Reshaping a nanobody against a copper-binding helix bundle

An aspartate on one helix of our target, a four-helix bundle copper-binding protein from Planctomycetia, sits in a patch crowded with charged side chains. We start with a nanobody modelled against that patch and mutate it, comparing each mutant with the best so far, the working design. All the structures and binding effects here are computed, and only experiments could confirm them.

The target: MDRRNLLGALGAGAAGLVALGGTALAQQPHDHGKALDDCREVCGKAAHHCLEQLRKGGPNAEAHARAHEMTMDCQRFCSLAIDLTSSASPVAHHAHAACAEVCKECGEACDKVAGDKVMQDCAKTCREAEKHCRMMAKAGGHAH

The starting nanobody: EVQLVESGGGLVQAGGSLRLSCVASGITSGLDYMAWYRQPPGNERDWVATISDIGTSYADSVKGRFTVSRDNAKNTLYLQMNSLEPEDTATYYCWDHDNEIWGQGTLVTVSS

Modelled complex:
């Protein structure tokens, strides 16, 4: 018995969801969740890329080292914001606020690595995640 | 094919101002993420500022002195540079993310 019998059960009636698991009550707007998932994935690739560039001993070592630190931290904050949102935590807006600031700094650290496509893609993705995090932090903060 | 052409560079005294322009030509739909970089003589390119639909950001060394903006009707990216310092001397390049293209650069020289 390895099938997900909960697919589409809450609020969906007979319609099944076959793409991604979830419940209607815990379902995030797909644009917000996608932005953070994309940021986490791209930051993971960028962090690995920074390590490879540092091993090569080329130019921009300081920029790659800083970007490595920031992309690692950005992944942690994105994961926390995703987890608290998925659990409908009343404190998720705090994680989104912190994630927004980290995504901003990560984007700047990635921008500092000039002429590097992997890092420039990361910078753009971090800025998109920053915007979504600020929206989520603002909306959740008014729930009192 | 998209081409980026910078202009507005020149010689200016410390404390002065310049406005750089970067005109995009060719097929120019979707210039959603653009940046300014600069290359001081004998050094690597340094990031200066980024503008996108999401907002702007600036290197610490230029915050409060430089402003990036764009005019989408003209496909032009601007860099307003105020309170210039000799350390701002560099060739300034604009860059577009989606087309992966650099301009040829415009030289800014700040004399003391």
């Amino acid at each position: 018995m390895d099938r997900r019998n909960l697919l589409g059960a809450l609020g969906a009636g007979a319609a099944g969801l076959v793409a991604l698991g979830g419940t209607a009550l815990a379902q995030q707007p797909h644009d917000h969740g996608k932005a953070l998932d994309d940021c986490r994935e791209v930051c993971g690739k960028a962090a690995h890329h920074c390590l490879e560039q540092l091993r090569k001993g080329g130019p921009n070592a300081e920029a790659h080292a800083r970007a490595h630190e920031m992309t690692m931290d950005c992944q942690r904050f994105c994961s926390l914001a995703i987890d608290l949102t998925s659990s409908a935590s009343p404190v998720a807006h705090h994680a989104h606020a912190a994630c927004a600031e980290v995504c901003k700094e990560c984007g700047e650290a990635c921008d500092k690595v000039a002429g590097d496509k992997v890092m420039q893609d990361c910078a753009k993705t971090c800025r998109e995640a920053e915007k979504h995090c600020r929206m989520m932090a603002k909306a959740g903060g008014h729930a009192h | 094919e998209v081409q980026l052409v910078e202009s507005g560079g020149g010689l200016v005294q410390a404390g002065g101002s310049l406005r750089l322009s970067c005109v995009a030509s060719g097929i120019t739909s979707g210039l959603d993420y653009m940046a300014w970089y600069r290359q001081p003589p004998g050094n690597e390119r340094d990031w200066v500022a980024t503008i996108s639909d999401i907002g702007t950001s600036y290197a610490d060394s230029v915050k409060g002195r430089f402003t990036v903006s764009r005019d989408n009707a003209k496909n032009t990216l601007y860099l307003q540079m105020n309170s210039l310092e000799p350390e701002d001397t560099a060739t300034y390049y604009c860059w577009d993310h989606d087309n992966e293209i650099w301009g040829q650069g415009t030289l800014v020289t700040v004399s003391s």

Numbering runs sequentially along each chain and follows no antibody scheme. Every mutation is in the binder. Of the residues named below, those numbered above 102 belong to the target, and the rest to the binder.

The aspartate is the target's D111. It takes hydrogen bonds from the binder's Y33 in CDR1, T50 in CDR2 and, through its backbone, Y37 in the framework. CDR2 also reaches R127, E128 and K131, while CDR3 meets K117, Q120, D121 and K124.

The first mutant combines Y33S, I54S and S57N, and the predicted outcome against the starting design is a large loss. Tyrosine 33 bonds to the target's D111 and rests against K124, whereas serine loses the bond and only grazes the lysine. In CDR2, S54 trades some nonpolar contact for a hydrogen bond to E128, and N57 keeps the bond to R127. The missing ring is a plausible cause, though the mutations are not tested separately.

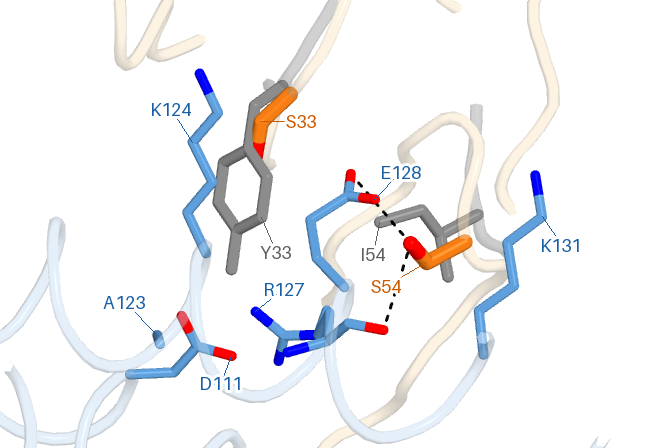
I54S and Y33S near target D111, K124, R127 and E128, with old side chains in gray, new ones in orange and target residues in blue. Here and below, any dashes link polar atoms that lie close in one sampled model; a bond that most other predictions lack is treated as absent in the text.

With I54S and H97P, the modelled interaction with the target benefits. Serine 54 keeps only the R127 contact of the larger isoleucine. In CDR3, proline stays against Q120 but gives up histidine's hydrogen bond to D121. Gains appear elsewhere: the binder's S57 bonds to E108, and W95 touches G115 and bonds to Q120. The interface may simply settle better, and both mutations enter the working design.

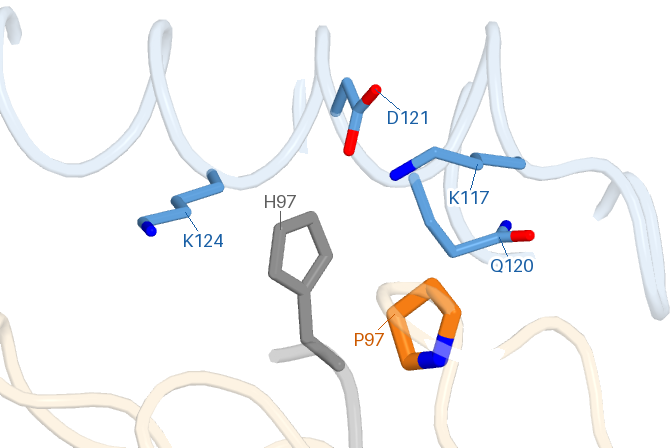
H97P beside target K117, Q120, D121 and K124.

Y33T together with W95I is predicted to strongly disfavor binding. In the working design, Y33 bonds to the target's D111 and R127 and lies along Q120, A123 and K124, while W95 covers G115 and Q120. The mutant cannot be placed reliably on the target, so there are no new contacts to read. Two short, branched side chains probably cannot fill the space of two aromatic rings.

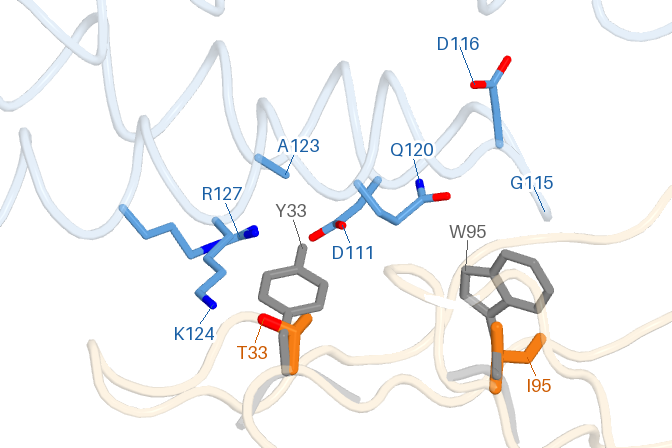
Y33T and W95I overlaid on the earlier pose, near target D111, G115, Q120 and K124.

Grafting T50Y and D98E onto the working design greatly loosens its predicted grip, leaving its position uncertain. Threonine 50 bonds to the target's D111 and touches R127, in a spot where a tyrosine ring may not fit. Glutamate at 98, in CDR3, preserves a negative charge that already sits uncomfortably near D121.

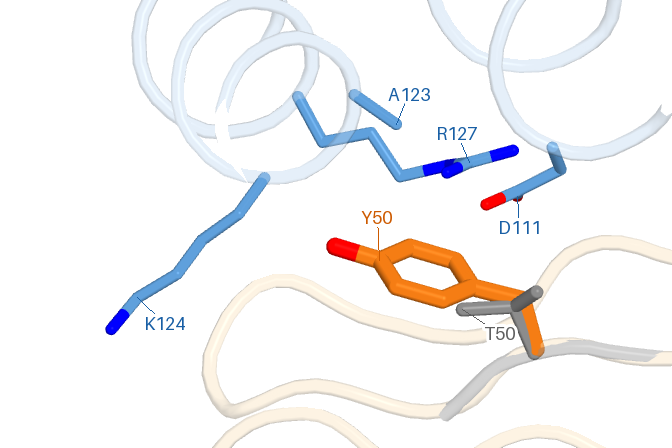
T50Y overlaid on the earlier pose, near target D111 and R127.

Carrying D32Y, D53E and E100W, the nanobody is expected to be a much weaker binder. It loses the CDR1 aspartate that forms a salt bridge with the target's K124, and a bulky tryptophan replaces the CDR3 glutamate lying against K117. D53 only brushes K131 to begin with. No convincing complex emerges, perhaps because two lysines lose their acidic neighbors at once.

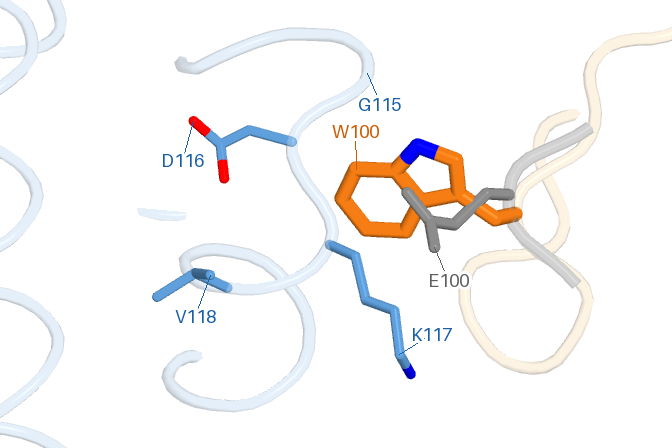
E100W overlaid on the earlier pose, near target G115, D116 and K117.

For S54T, Y58Q and D98L, the computed outcome is a steep loss, with no dependable binding geometry. Beforehand, S54 leans on the target's R127, Y58 in CDR2 skims E108, and D98 lies near the like-charged D121. These modest contacts do not explain so large a drop.

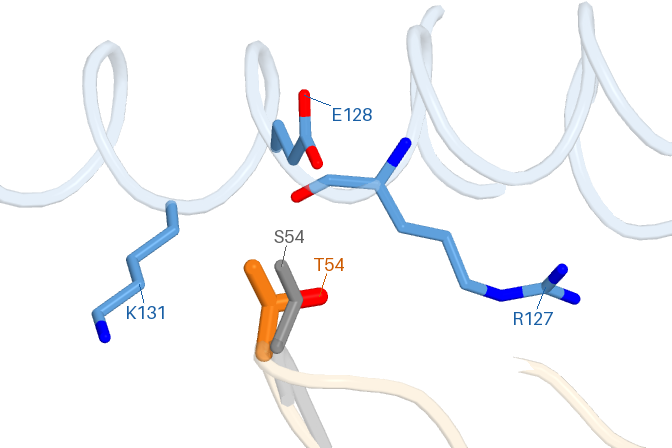
S54T overlaid on the earlier pose, near target R127, E128 and K131.

With T50D alone, the predicted interaction suffers badly, and the model finds no settled placement. Here the cause can be pinned to one position. Threonine's hydroxyl can donate a hydrogen bond to the target's D111. A charged aspartate cannot, and it would bring two carboxylates together, which the nearby R127 apparently does not offset.

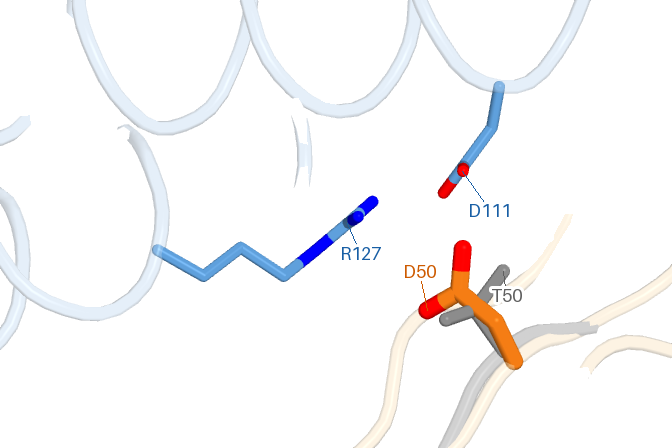
T50D overlaid on the earlier pose, near target D111 and R127.

The combination of T50S, T56I and D98Q favors binding in the prediction. Serine 50 keeps the hydrogen bond to the target's D111 while letting go of R127. Glutamine 98 removes the negative charge beside D121 and lightly touches K117. Position 56 in CDR2 has no lasting contact before or after, while S54 gains contact with E128 and S57 with R127. Relief of repulsion is a reasonable guess, but the credit is shared, and all three mutations carry forward.

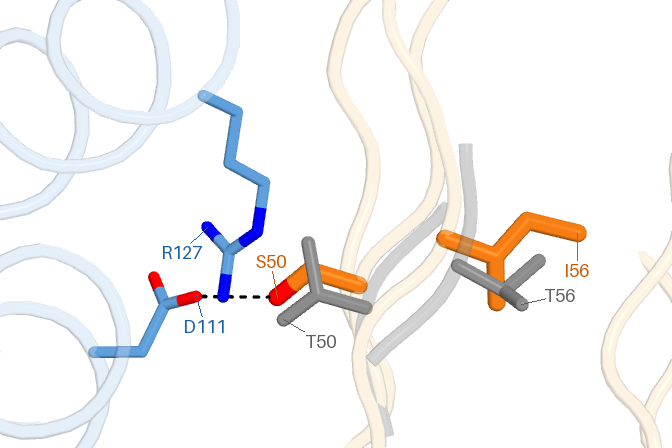
T50S and T56I with target D111 and R127.

Adding S50E, D53N and S54R sharply weakens the modelled grip, and the complex becomes ill defined. Glutamate 50 again sets an acid against the target's D111 where a hydroxyl had bonded. Arginine replaces the small serine beside E128, where it could pair with that glutamate but might also be repelled by R127 and K131. D53 has no regular contact to lose.

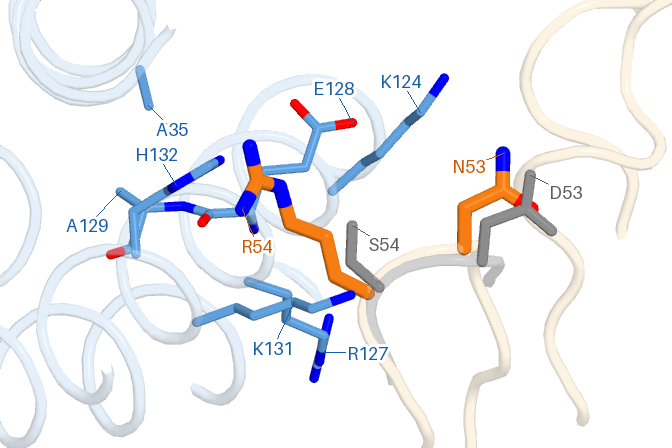
S54R and D53N overlaid on the earlier pose, near target K124, R127, E128 and K131.

With D32I and S57Y, the nanobody is probably a far weaker binder than the working design. Isoleucine cannot maintain D32's salt bridge to the target's K124. Serine 57 bonds to both E108 and R127, and tyrosine would carry its hydroxyl much farther out. Either change could explain why this mutant has no trustworthy placement.

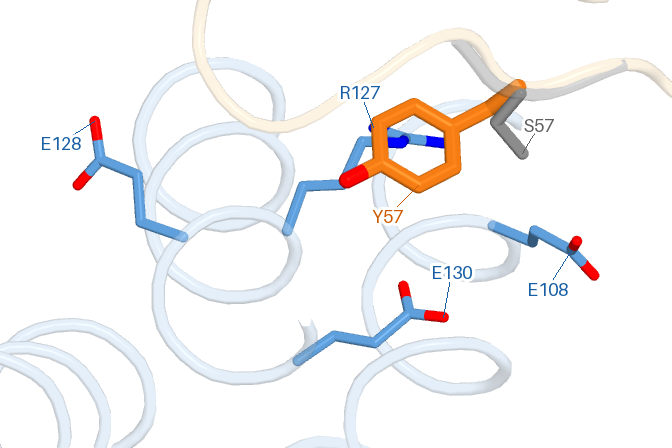
S57Y overlaid on the earlier pose, near target E108 and R127.

The predicted result of D32F and Y33K is a heavy loss, with the binding mode unresolved. Phenylalanine removes the charge that pairs with the target's K124. Lysine at 33 might reach D111, but it lacks the flat ring that lies across Q120, A123 and K124, and it brings positive charge close to K124 and R127.

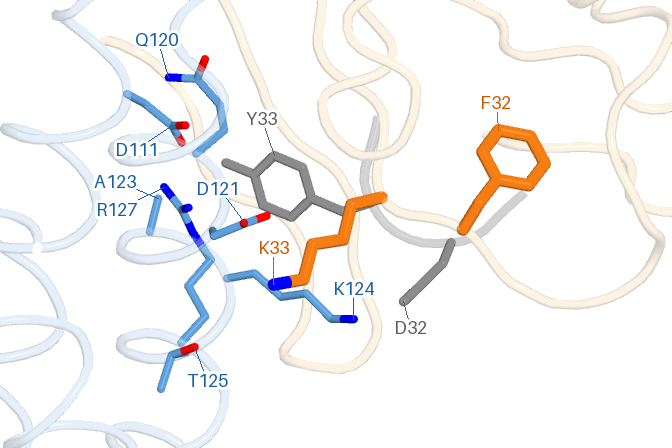
Y33K and D32F overlaid on the earlier pose, near target D111, Q120, K124 and R127.

With P97N, the computed interaction benefits. Proline touches only the target's Q120, whereas asparagine keeps that contact, adds K117 and hydrogen-bonds to D121. Its amide probably suits this spot by offering a donor without a charge. Contacts shift elsewhere too: the binder's D32, S52 and S54 close in on K124 as Y33 leaves it, S57 no longer rests on R127, and W95 loses its bond to Q120. N97 joins the working design.

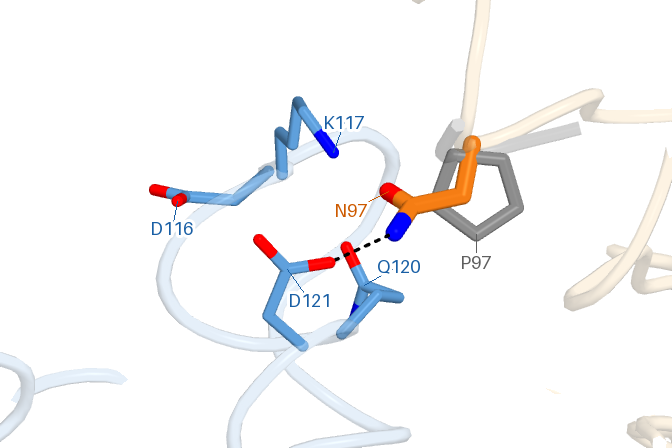
P97N beside target K117, Q120 and D121.

Together, D32L and S52G disfavor predicted binding. Both original side chains touch the target's K124, D32 with a salt bridge, and neither replacement holds a contact. S54 also slips off the lysine. Y33 returns to K124 and bonds to R127, but that seems too little to make up for the lost charge pair and CDR2 contacts.

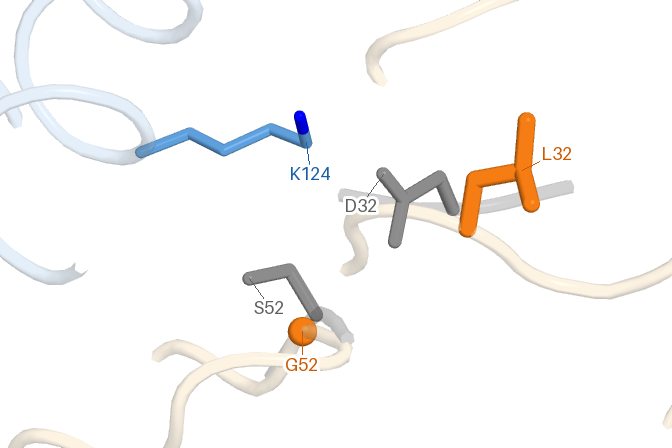
D32L and S52G beside target K124.

Putting D53G and N97Y into the working design leaves its expected grip much looser and its orientation in doubt. D53 only grazes the target's K131, though glycine could make CDR2 floppier. Tyrosine may be too long to reproduce the fit of N97 against K117, Q120 and D121.

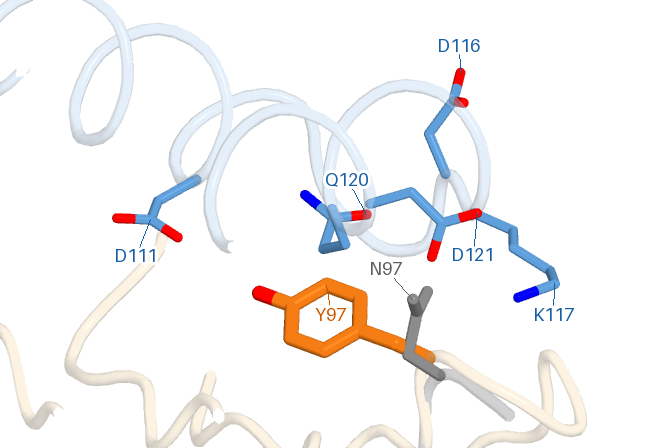
N97Y overlaid on the earlier pose, near target K117, Q120 and D121.

Bearing S50K and G55Y, the nanobody is likely a much poorer binder, with no reliable fit to the target. A lysine facing D111 sounds attractive, but it is far longer than the serine that bonds there and would approach R127. Tyrosine also adds bulk to CDR2 where glycine just brushes R127. Crowding at either position is plausible.

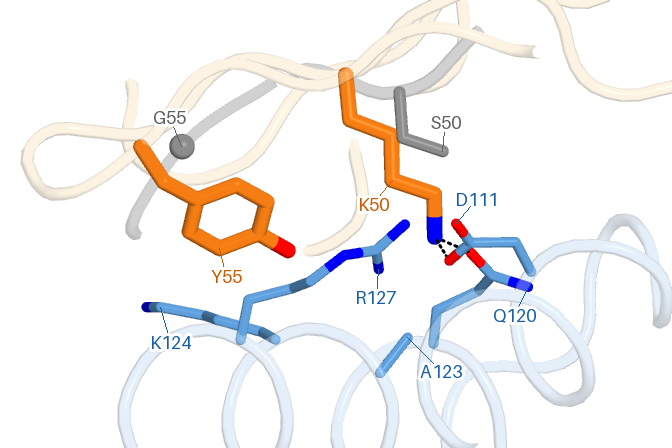
S50K and G55Y near target D111, K124 and R127.

For D32N, S54T and Q98L, the modelled outcome is a loss. Asparagine is about the size of aspartate but neutral, and it drops away from the target's K124. Threonine 54 bonds to the backbone of K124 and stays against E128, but loses serine's contacts with R127 and K131. Leucine 98 skims K117 much as glutamine does. The binder's D53 picks up a salt bridge to K124, apparently without covering the losses.

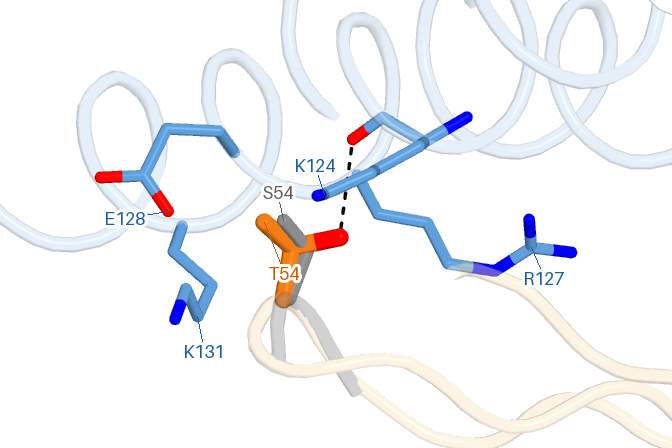
S54T beside target K124, R127, E128 and K131.

With S52R and E100I, the predicted interaction suffers severely, and no clear complex forms in the model. Arginine puts a long, positive side chain where serine nestles against the target's K124. Isoleucine removes the acid next to K117. Both changes plausibly worsen the charge match with these lysines.

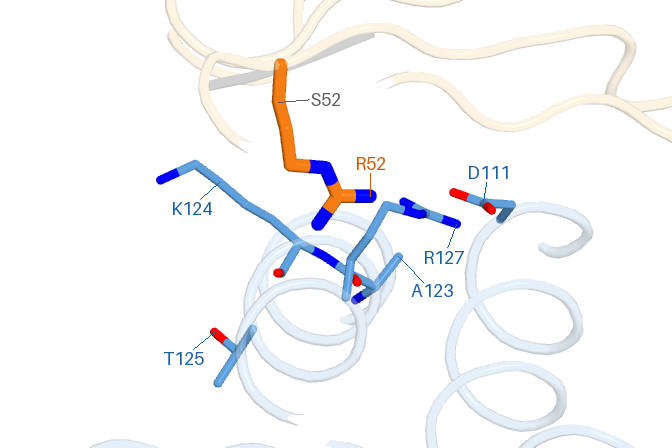
S52R overlaid on the earlier pose, near target K124 and R127.

The best design overall is the one reached with P97N. It differs from the start by T50S, I54S, T56I, H97N and D98Q, and it has a confidently modelled interface and far better predicted binding.

Its sequence: EVQLVESGGGLVQAGGSLRLSCVASGITSGLDYMAWYRQPPGNERDWVASISDSGISYADSVKGRFTVSRDNAKNTLYLQMNSLEPEDTATYYCWDNQNEIWGQGTLVTVSS

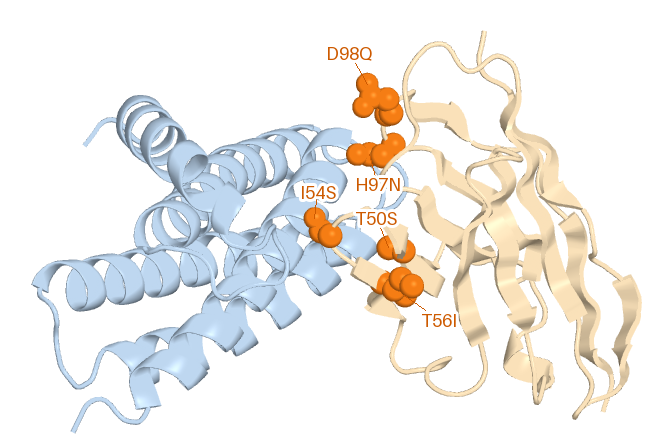
The final complex, with the target in pale blue, the binder in pale orange and side chains that differ from the start as orange spheres.

So what does this target want? The predictions favor neutral hydroxyl groups around its D111: tyrosine at binder position 33, a small serine or threonine at 50, and the framework's Y37 bonding to the backbone. They favor aspartate at 32 to pair with K124, small serines at 52 and 54 along the same helix, and another serine at 57 bonding to E108. In CDR3, asparagine at 97 suits D121, with neutral glutamine at 98 and glutamate at 100 near K117. The binder's W47, W95 and W102 supply broad surfaces against the stretch from E108 to G115, although only W95 is ever mutated.

The predictions argue most directly against an acid at 50. They also discourage bulky or long, charged residues at the small CDR2 positions, replacing Y33, and removing the charge at 32, though those lessons come from mutations made in combination. On this highly charged surface, the models favor compact polar side chains held among the aromatic rings already in place.